Researcher: The target is dephospho-CoA kinase from Carboxydothermus hydrogenoformans, the enzyme that completes coenzyme A synthesis.

Its sequence is: MLVLPIIGLTGGIASGKSTVSRILQELGFAIIDADRIARDILTPGHPAYQKVIDTFGKNILTEDGQIDRAKLGKIVFGNREKLLVLNSITHPEVLKEIRKKIKELTSSGIDWIVLDIPLLFEAKMTSLVDEIWVVYVPEEEQLKRLMARNGFSRDEALARIRAQMPLEEKVKLADVVIDNSGSIESTREQILTILQKWKWKDWSKK

The starting minibinder, 66 residues long, is: MDEKVNRMMKLAAEYIDTGDPKILNEILEIAAENMEAIQKSTDDEVQELYWMLALFFYDYFGGYFE

Here is the predicted structure of the unmutated complex.
Amino acid sequence: MLVLPIIGLTGGIASGKSTVSRILQELGFAIIDADRIARDILTPGHPAYQKVIDTFGKNILTEDGQIDRAKLGKIVFGNREKLLVLNSITHPEVLKEIRKKIKELTSSGIDWIVLDIPLLFEAKMTSLVDEIWVVYVPEEEQLKRLMARNGFSRDEALARIRAQMPLEEKVKLADVVIDNSGSIESTREQILTILQKWKWKDWSKK
Amino acid sequence: MDEKVNRMMKLAAEYIDTGDPKILNEILEIAAENMEAIQKSTDDEVQELYWMLALFFYDYFGGYFE
Repeated sequence: MLVLPIIGLTGGIASGKSTVSRILQELGFAIIDADRIARDILTPGHPAYQKVIDTFGKNILTEDGQIDRAKLGKIVFGNREKLLVLNSITHPEVLKEIRKKIKELTSSGIDWIVLDIPLLFEAKMTSLVDEIWVVYVPEEEQLKRLMARNGFSRDEALARIRAQMPLEEKVKLADVVIDNSGSIESTREQILTILQKWKWKDWSKK
Repeated sequence: MDEKVNRMMKLAAEYIDTGDPKILNEILEIAAENMEAIQKSTDDEVQELYWMLALFFYDYFGGYFE
């Protein structure tokens, strides 16, 4: 039986996970963007969209038929029981959509899959993947990049960094750590070296 | 424990109304103070609120991950 690994790619805020994702895509990996899937489940055509309307009423819709996130948010943040109901609809649908995308890719003969999940640990999604790759930079580099990129004060940047699982804790749980504190060329070399020694490479040759 | 969940919910609703970045920063600080409970799943209400904050404010939780 052929079983090809799903790479779970994660990191911390401003660690440069998108750089690693892009390099893997250039090398032939199919990238599943979990954040995009999570945003899309409340759009027309998805089961969660209809279930949310059935539960919360058509009053939460815009003129265009989209769910008005501000109205929905005000409802659920004002009422714990409604918050839990919305969670019970949305969390399983995100997992279902990810598994559906994996199945579509494997059924079409695509074997090299990266599941790009920023909140892999925080959202308890590690069971979806076979290997965990963490994109790492030191906390001071996260801070520097956020302050430069977004214009945050030091305190604003730290609040955002600290609102996630510490990146050093993610590194302890990783199967592969990519140090993205240097040049893009250094990051690419690390990825190529890892893939050259990757235990699945020879297994996937037919 | 209930007090932090109620405060996060109140702040989230207020942030929707105002867009005030100081309110968002306070939400993030409460999340940071409770990150161990989120990681170890020792407080289901905090975990559920964290998921909802991520879903509604993905530009601040999901979109920050590059």

Where does it sit on the kinase?

Modeller: On a largely helical surface that includes the target's Arg69 to Val94, the region around Lys124, and the stretch from Arg160 to Met165. The binder meets it with three helices and a C-terminal loop. All structures and binding outcomes here are computed estimates, and none has been measured.

Researcher: What does M9V do in the binder's first helix?

Modeller: Predicted binding is weaker, so the starting design remains the current lead. Met9 lies against the target's Phe77, Asn79 and Arg80. Valine keeps Phe77 and picks up Leu83, but the binder settles differently, and its Val5 and Asn6 also lose their contacts with Arg80. A short, branched side chain may lack the reach this position needs.

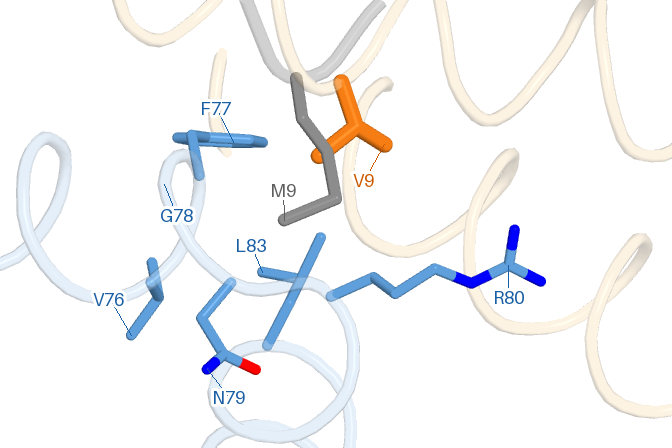
M9V beside target Phe77, Asn79, Arg80 and Leu83, with the old side chain gray, the new one orange and target residues blue. The close-ups each come from a single predicted structure, whose polar contacts are dashed; some don't hold up in repeat predictions, and the text doesn't count them.

Researcher: And Y58Q, in the binder's loop?

Modeller: It is predicted to be harmless, with no gain, and is not kept. Tyr58 rests against the target's Arg39, while glutamine only grazes Arg39 and Asp35. The ring's contact seems to contribute little.

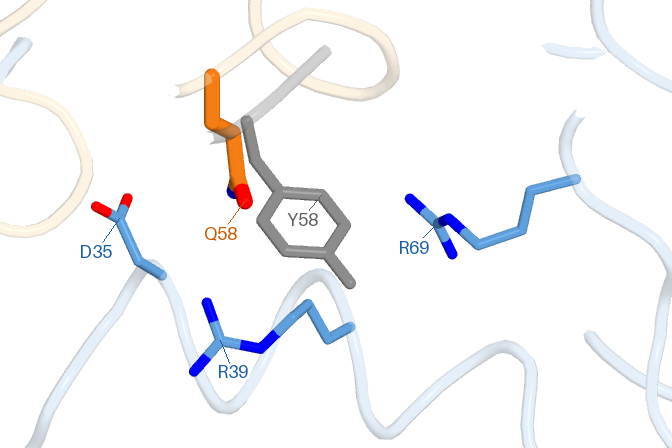
Y58Q with target Asp35, Arg39 and Arg69.

Researcher: How does A32Y fare in the second helix?

Modeller: Predicted binding is far weaker. Ala32 sits against the target's Arg162, and the mutant cannot be placed reliably on the kinase, so its contacts are unknown. A plausible inference is that a space suited to a methyl group cannot take an aromatic ring.

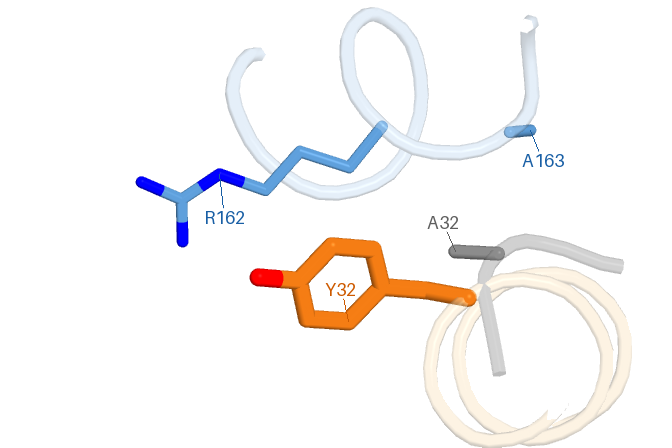
A32Y with target Arg162 and Ala163.

Researcher: What about E66H, at the binder's C-terminus?

Modeller: Predicted binding is about the same. Glu66 only skims the target's Ala14 to Ser18 and Arg149. In a shifted binding position, histidine touches Pro118 and forms backbone hydrogen bonds with Ala14 and Arg149. Other contacts come and go, perhaps offsetting these, and the edit is left out.

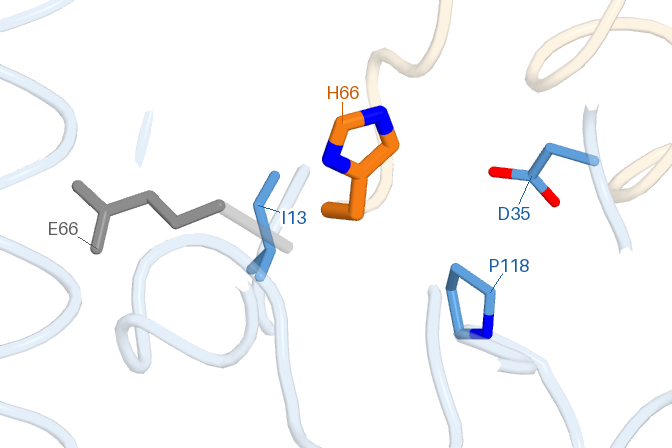
E66H with target Ile13, Asp35 and Pro118, the old binder overlaid on the new pose.

Researcher: What happens with G62R in the same loop?

Modeller: This edit is predicted to be harmless but no help. Gly62 hardly reaches the target's Asp35. Arginine makes a salt bridge to it, yet also brings positive charge near the target's Arg39, so attraction and repulsion may cancel.

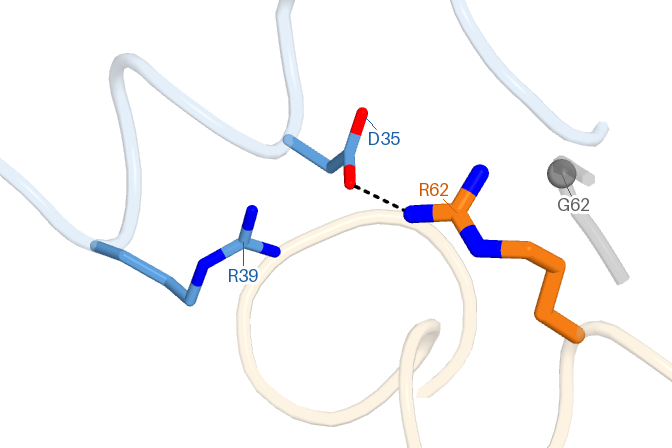
G62R with target Asp35 and Arg39, the old binder overlaid on the new pose.

Researcher: How does M9N compare with the current lead?

Modeller: It is predicted to be harmful. Asparagine keeps methionine's contact with the target's Phe77 and hydrogen bonds to the backbone of Gly78, but gives up Asn79 and Arg80. As with valine, the binder's Val5 and Asn6 lose Arg80 too. The new hydrogen bonds apparently do not make up for a shorter side chain.

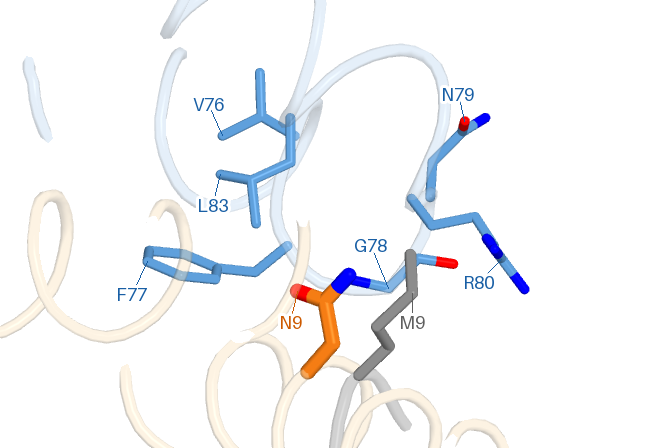
M9N with target Phe77, Gly78, Asn79 and Arg80.

Researcher: And E66N, at the end of the loop?

Modeller: Predicted binding is stronger, and this mutant becomes the current lead. Where glutamate makes only glancing contacts, Asn66 has a backbone hydrogen bond to the target's Arg149. Elsewhere, the binder's Ala31 meets the target's Ala163. Histidine also removes the negative side chain and gains these contacts without benefit, so they do not fully explain asparagine's advantage.

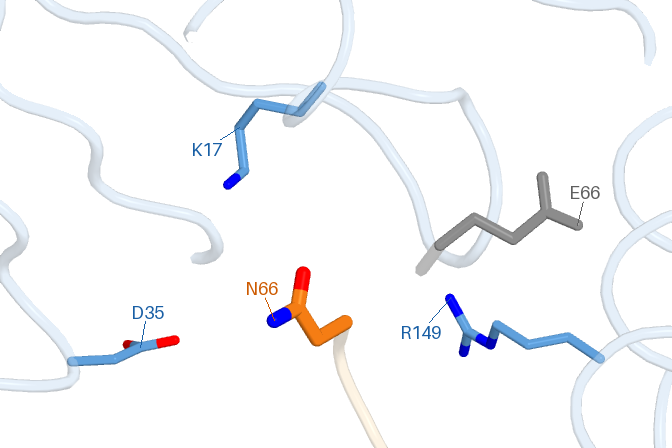
E66N with target Lys17, Asp35 and Arg149, the old binder overlaid on the new pose.

Researcher: What does E48A do in the third helix?

Modeller: It is predicted to be helpful, making the current lead E48A/E66N. Glu48 lies against the target's Leu84 and Asn87 and hydrogen bonds to Asn87. Alanine loses that bond but sits against Leu83 and Asn87. It favors a helix and avoids holding a charge beside leucines, which may be worth more than the hydrogen bond.

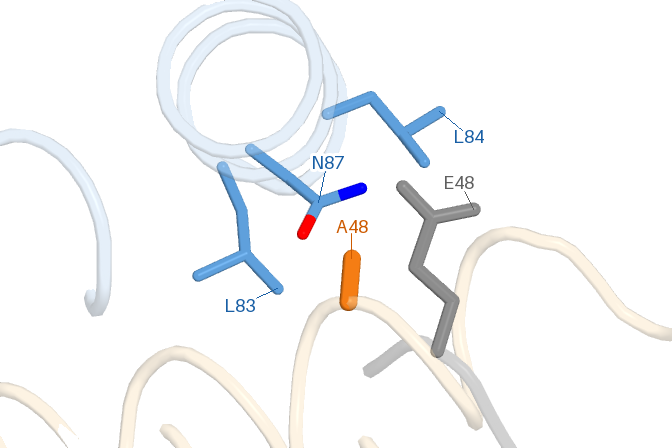
E48A with target Leu83, Leu84 and Asn87.

Researcher: How about L28F in the second helix?

Modeller: Predicted binding is essentially unchanged, so leucine stays. Leu28 contacts the target's Arg160, and phenylalanine spreads onto Ala159 and Ala163 as well. Meanwhile the binder's Trp51 loses its hydrogen bond to the target's Thr90 and its contact with Met125, which may offset the local gain.

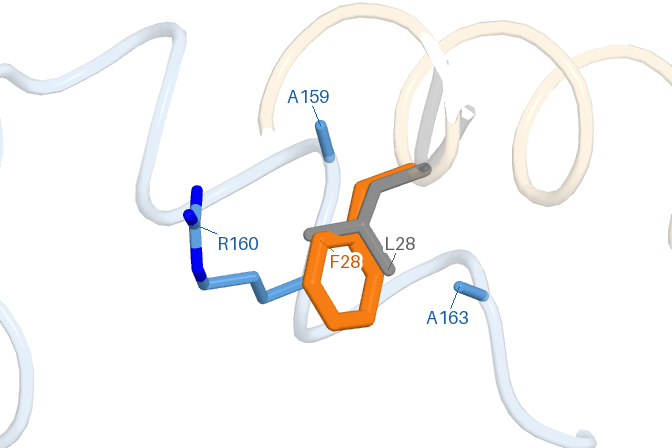
L28F with target Ala159, Arg160 and Ala163.

Researcher: What comes of V5Y in the first helix?

Modeller: The edit is predicted to be harmless, and is not carried forward. Valine and tyrosine both lean on the target's Arg80, and the larger side chain finds no new partner.

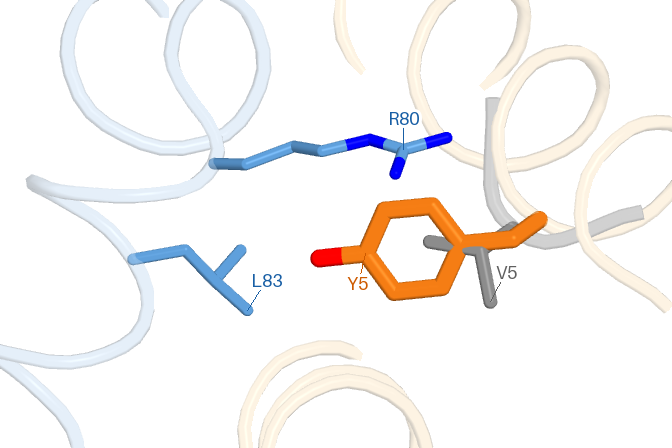
V5Y with target Arg80 and Leu83.

Researcher: And M9R?

Modeller: Predicted binding holds about level, and methionine stays. In the current lead, Met9 touches the target's Phe77, Asn79, Arg80 and Leu83. Arginine retains all but Asn79 and hydrogen bonds to the backbone of Phe77. Its long aliphatic stem probably stands in for methionine in a way that valine and asparagine cannot.

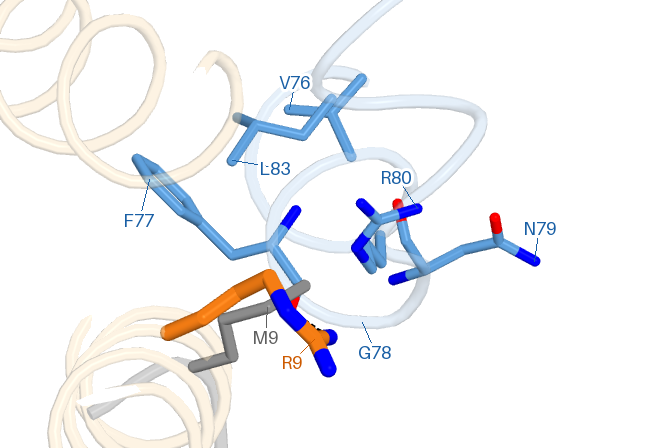
M9R with target Phe77, Asn79, Arg80 and Leu83.

Researcher: What does V5W do?

Modeller: Predicted binding is slightly stronger, so the current lead becomes V5W/E48A/E66N. Val5 touches the target's Arg80, whereas tryptophan has no consistent partner on the kinase. Elsewhere, the binder's Leu28, Met35 and Trp51 gain contacts with the target's Ala159, Met165 and Asn87, respectively. The small benefit may be indirect, as contacts at position 5 do not explain it.

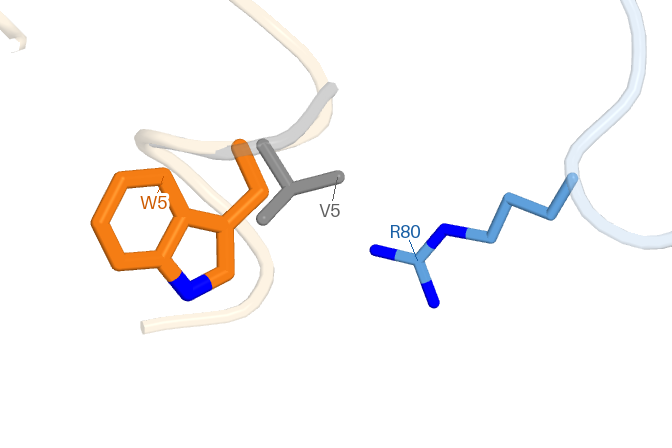
V5W with target Arg80.

Researcher: How does A31M fare in the second helix?

Modeller: It is predicted to be very harmful. Both alanine and methionine contact the target's Ala163, but in the mutant the binder's Tyr50 loses its hydrogen bond to that residue's backbone, and Trp51 loses the target's Asn87. The extra bulk probably disturbs a close fit, with effects reaching the third helix.

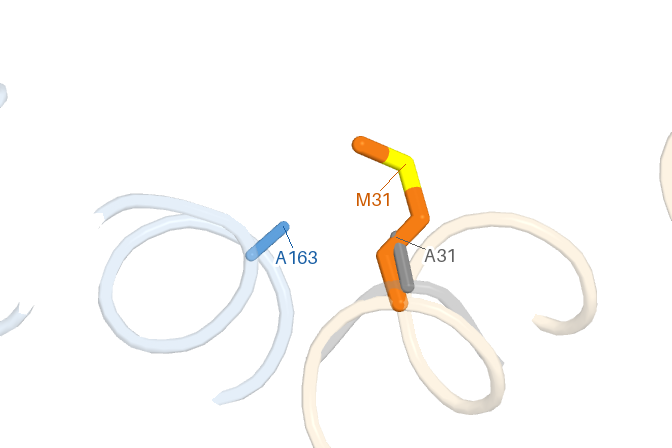
A31M with target Ala163.

Researcher: What about Y50K in the third helix?

Modeller: This mutant has weaker predicted binding. Tyr50 rests against the target's Glu122 and hydrogen bonds to the backbone of Ala163. Lysine bonds to the backbone of Glu122 instead and puts its charge near the target's Lys124. Both the lost link and the repulsion could contribute.

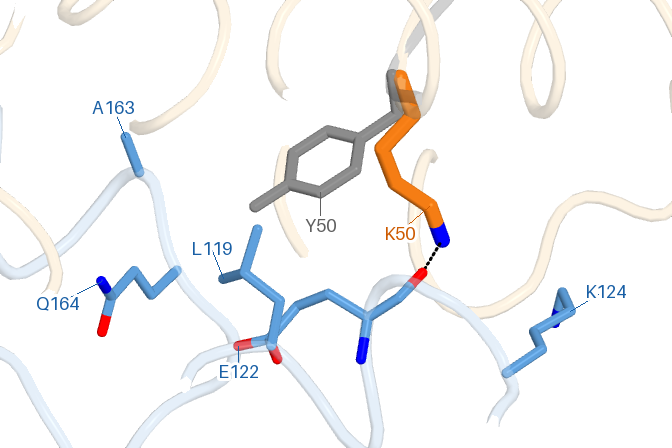
Y50K with target Glu122, Lys124 and Ala163.

Researcher: And D2Q, near the binder's N-terminus?

Modeller: Predicted binding is probably weaker, so aspartate stays. Asp2 has no lasting contact with the target in the current lead, and glutamine only brushes Arg80. Asp2 does form a salt bridge with that arginine in the starting design, so a lost charge attraction is possible, but the contacts do not settle it.

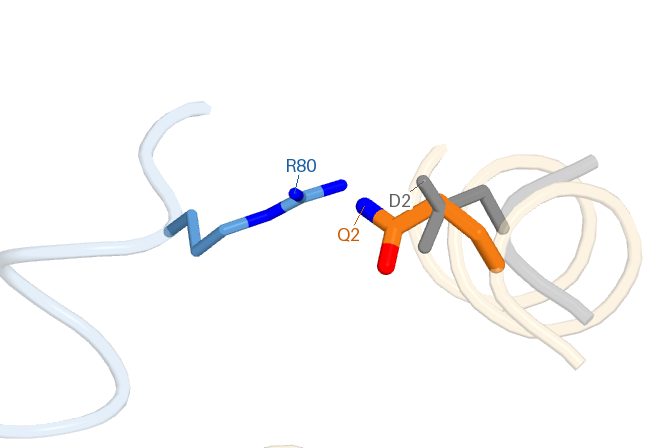
D2Q with target Arg80.

Researcher: What happens with W51L in the third helix?

Modeller: Predicted binding is much weaker. Trp51 spans the target's Asn87, His91, Val94, Ala123 and Met125, and hydrogen bonds to Thr90. Leucine keeps only His91 and Ala123. Being hydrophobic seems insufficient here, since leucine has neither the broad face of the indole ring nor its hydrogen bond donor.

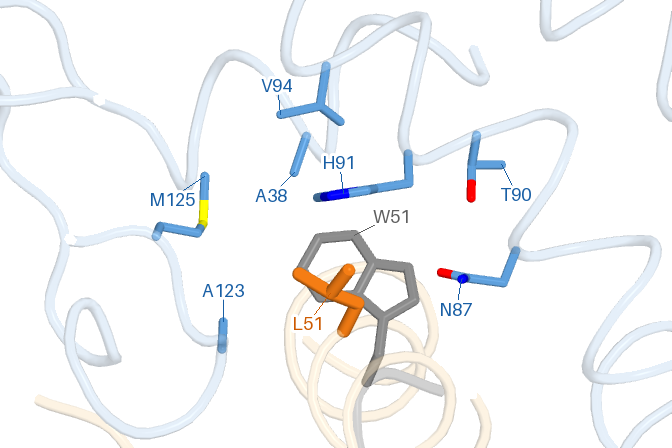
W51L with target Asn87, Thr90, His91, Val94, Ala123 and Met125.

Researcher: How about N6Y in the first helix?

Modeller: It is predicted to be harmless, and the current lead is unchanged. Asn6 is only just within reach of the target's Arg80, and tyrosine makes no persistent contact, so there seems little to lose at this position.

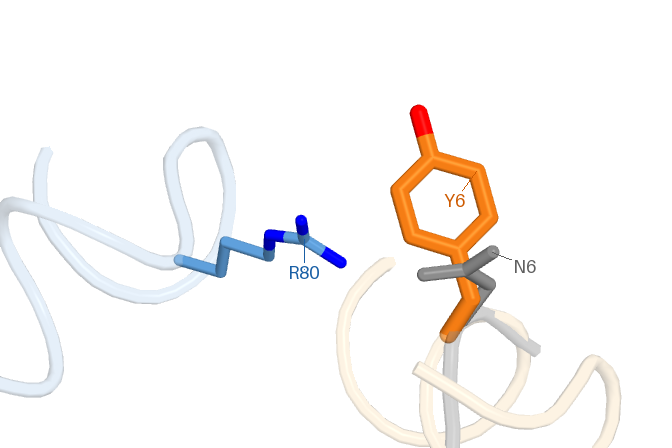
N6Y with target Arg80.

Researcher: Which design comes out best overall?

Modeller: V5W/E48A/E66N, whose predicted binding is far stronger than that of the starting design, with a confidently modelled interface.

Its sequence is: MDEKWNRMMKLAAEYIDTGDPKILNEILEIAAENMEAIQKSTDDEVQALYWMLALFFYDYFGGYFN

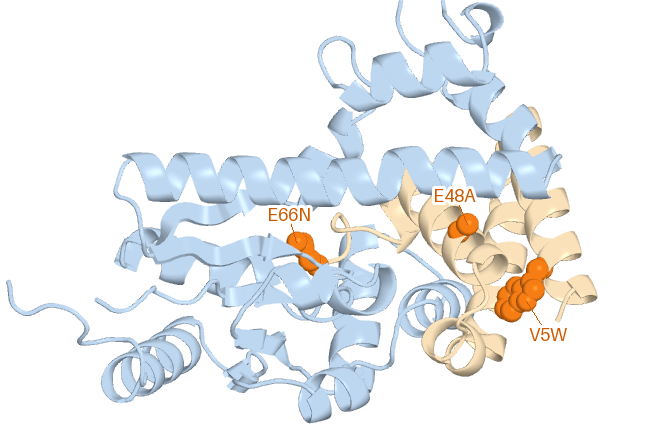
The whole final complex, with the target pale blue, the binder pale orange and the side chains of V5W/E48A/E66N as orange spheres.

Researcher: What does this target want from a binder?

Modeller: The predictions favor an interface built around the binder's third helix. Position 51 suits tryptophan, which covers the target's surface near His91 and bonds to Thr90, and position 50 suits tyrosine, which reaches the backbone of the target's Ala163. The binder's Ile16, Leu49, Met52, Leu53 and Phe56 form a hydrophobic cluster around the target's Phe77, though no edit tests them. Beside them, position 9 does best with a long side chain, methionine or arginine.

The predictions also favor alanine at binder positions 31 and 32, facing the target's Ala163 and Arg162, and alanine over glutamate at 48. They prefer asparagine at 66, tryptophan slightly at 5, and probably aspartate at 2. The substitutions at 6, 28, 58 and 62 make little difference, even where they add contacts. The changes to avoid, on these predictions, are bulk at 31 or 32, a shorter side chain at 9, lysine at 50, and a smaller aliphatic residue in place of Trp51.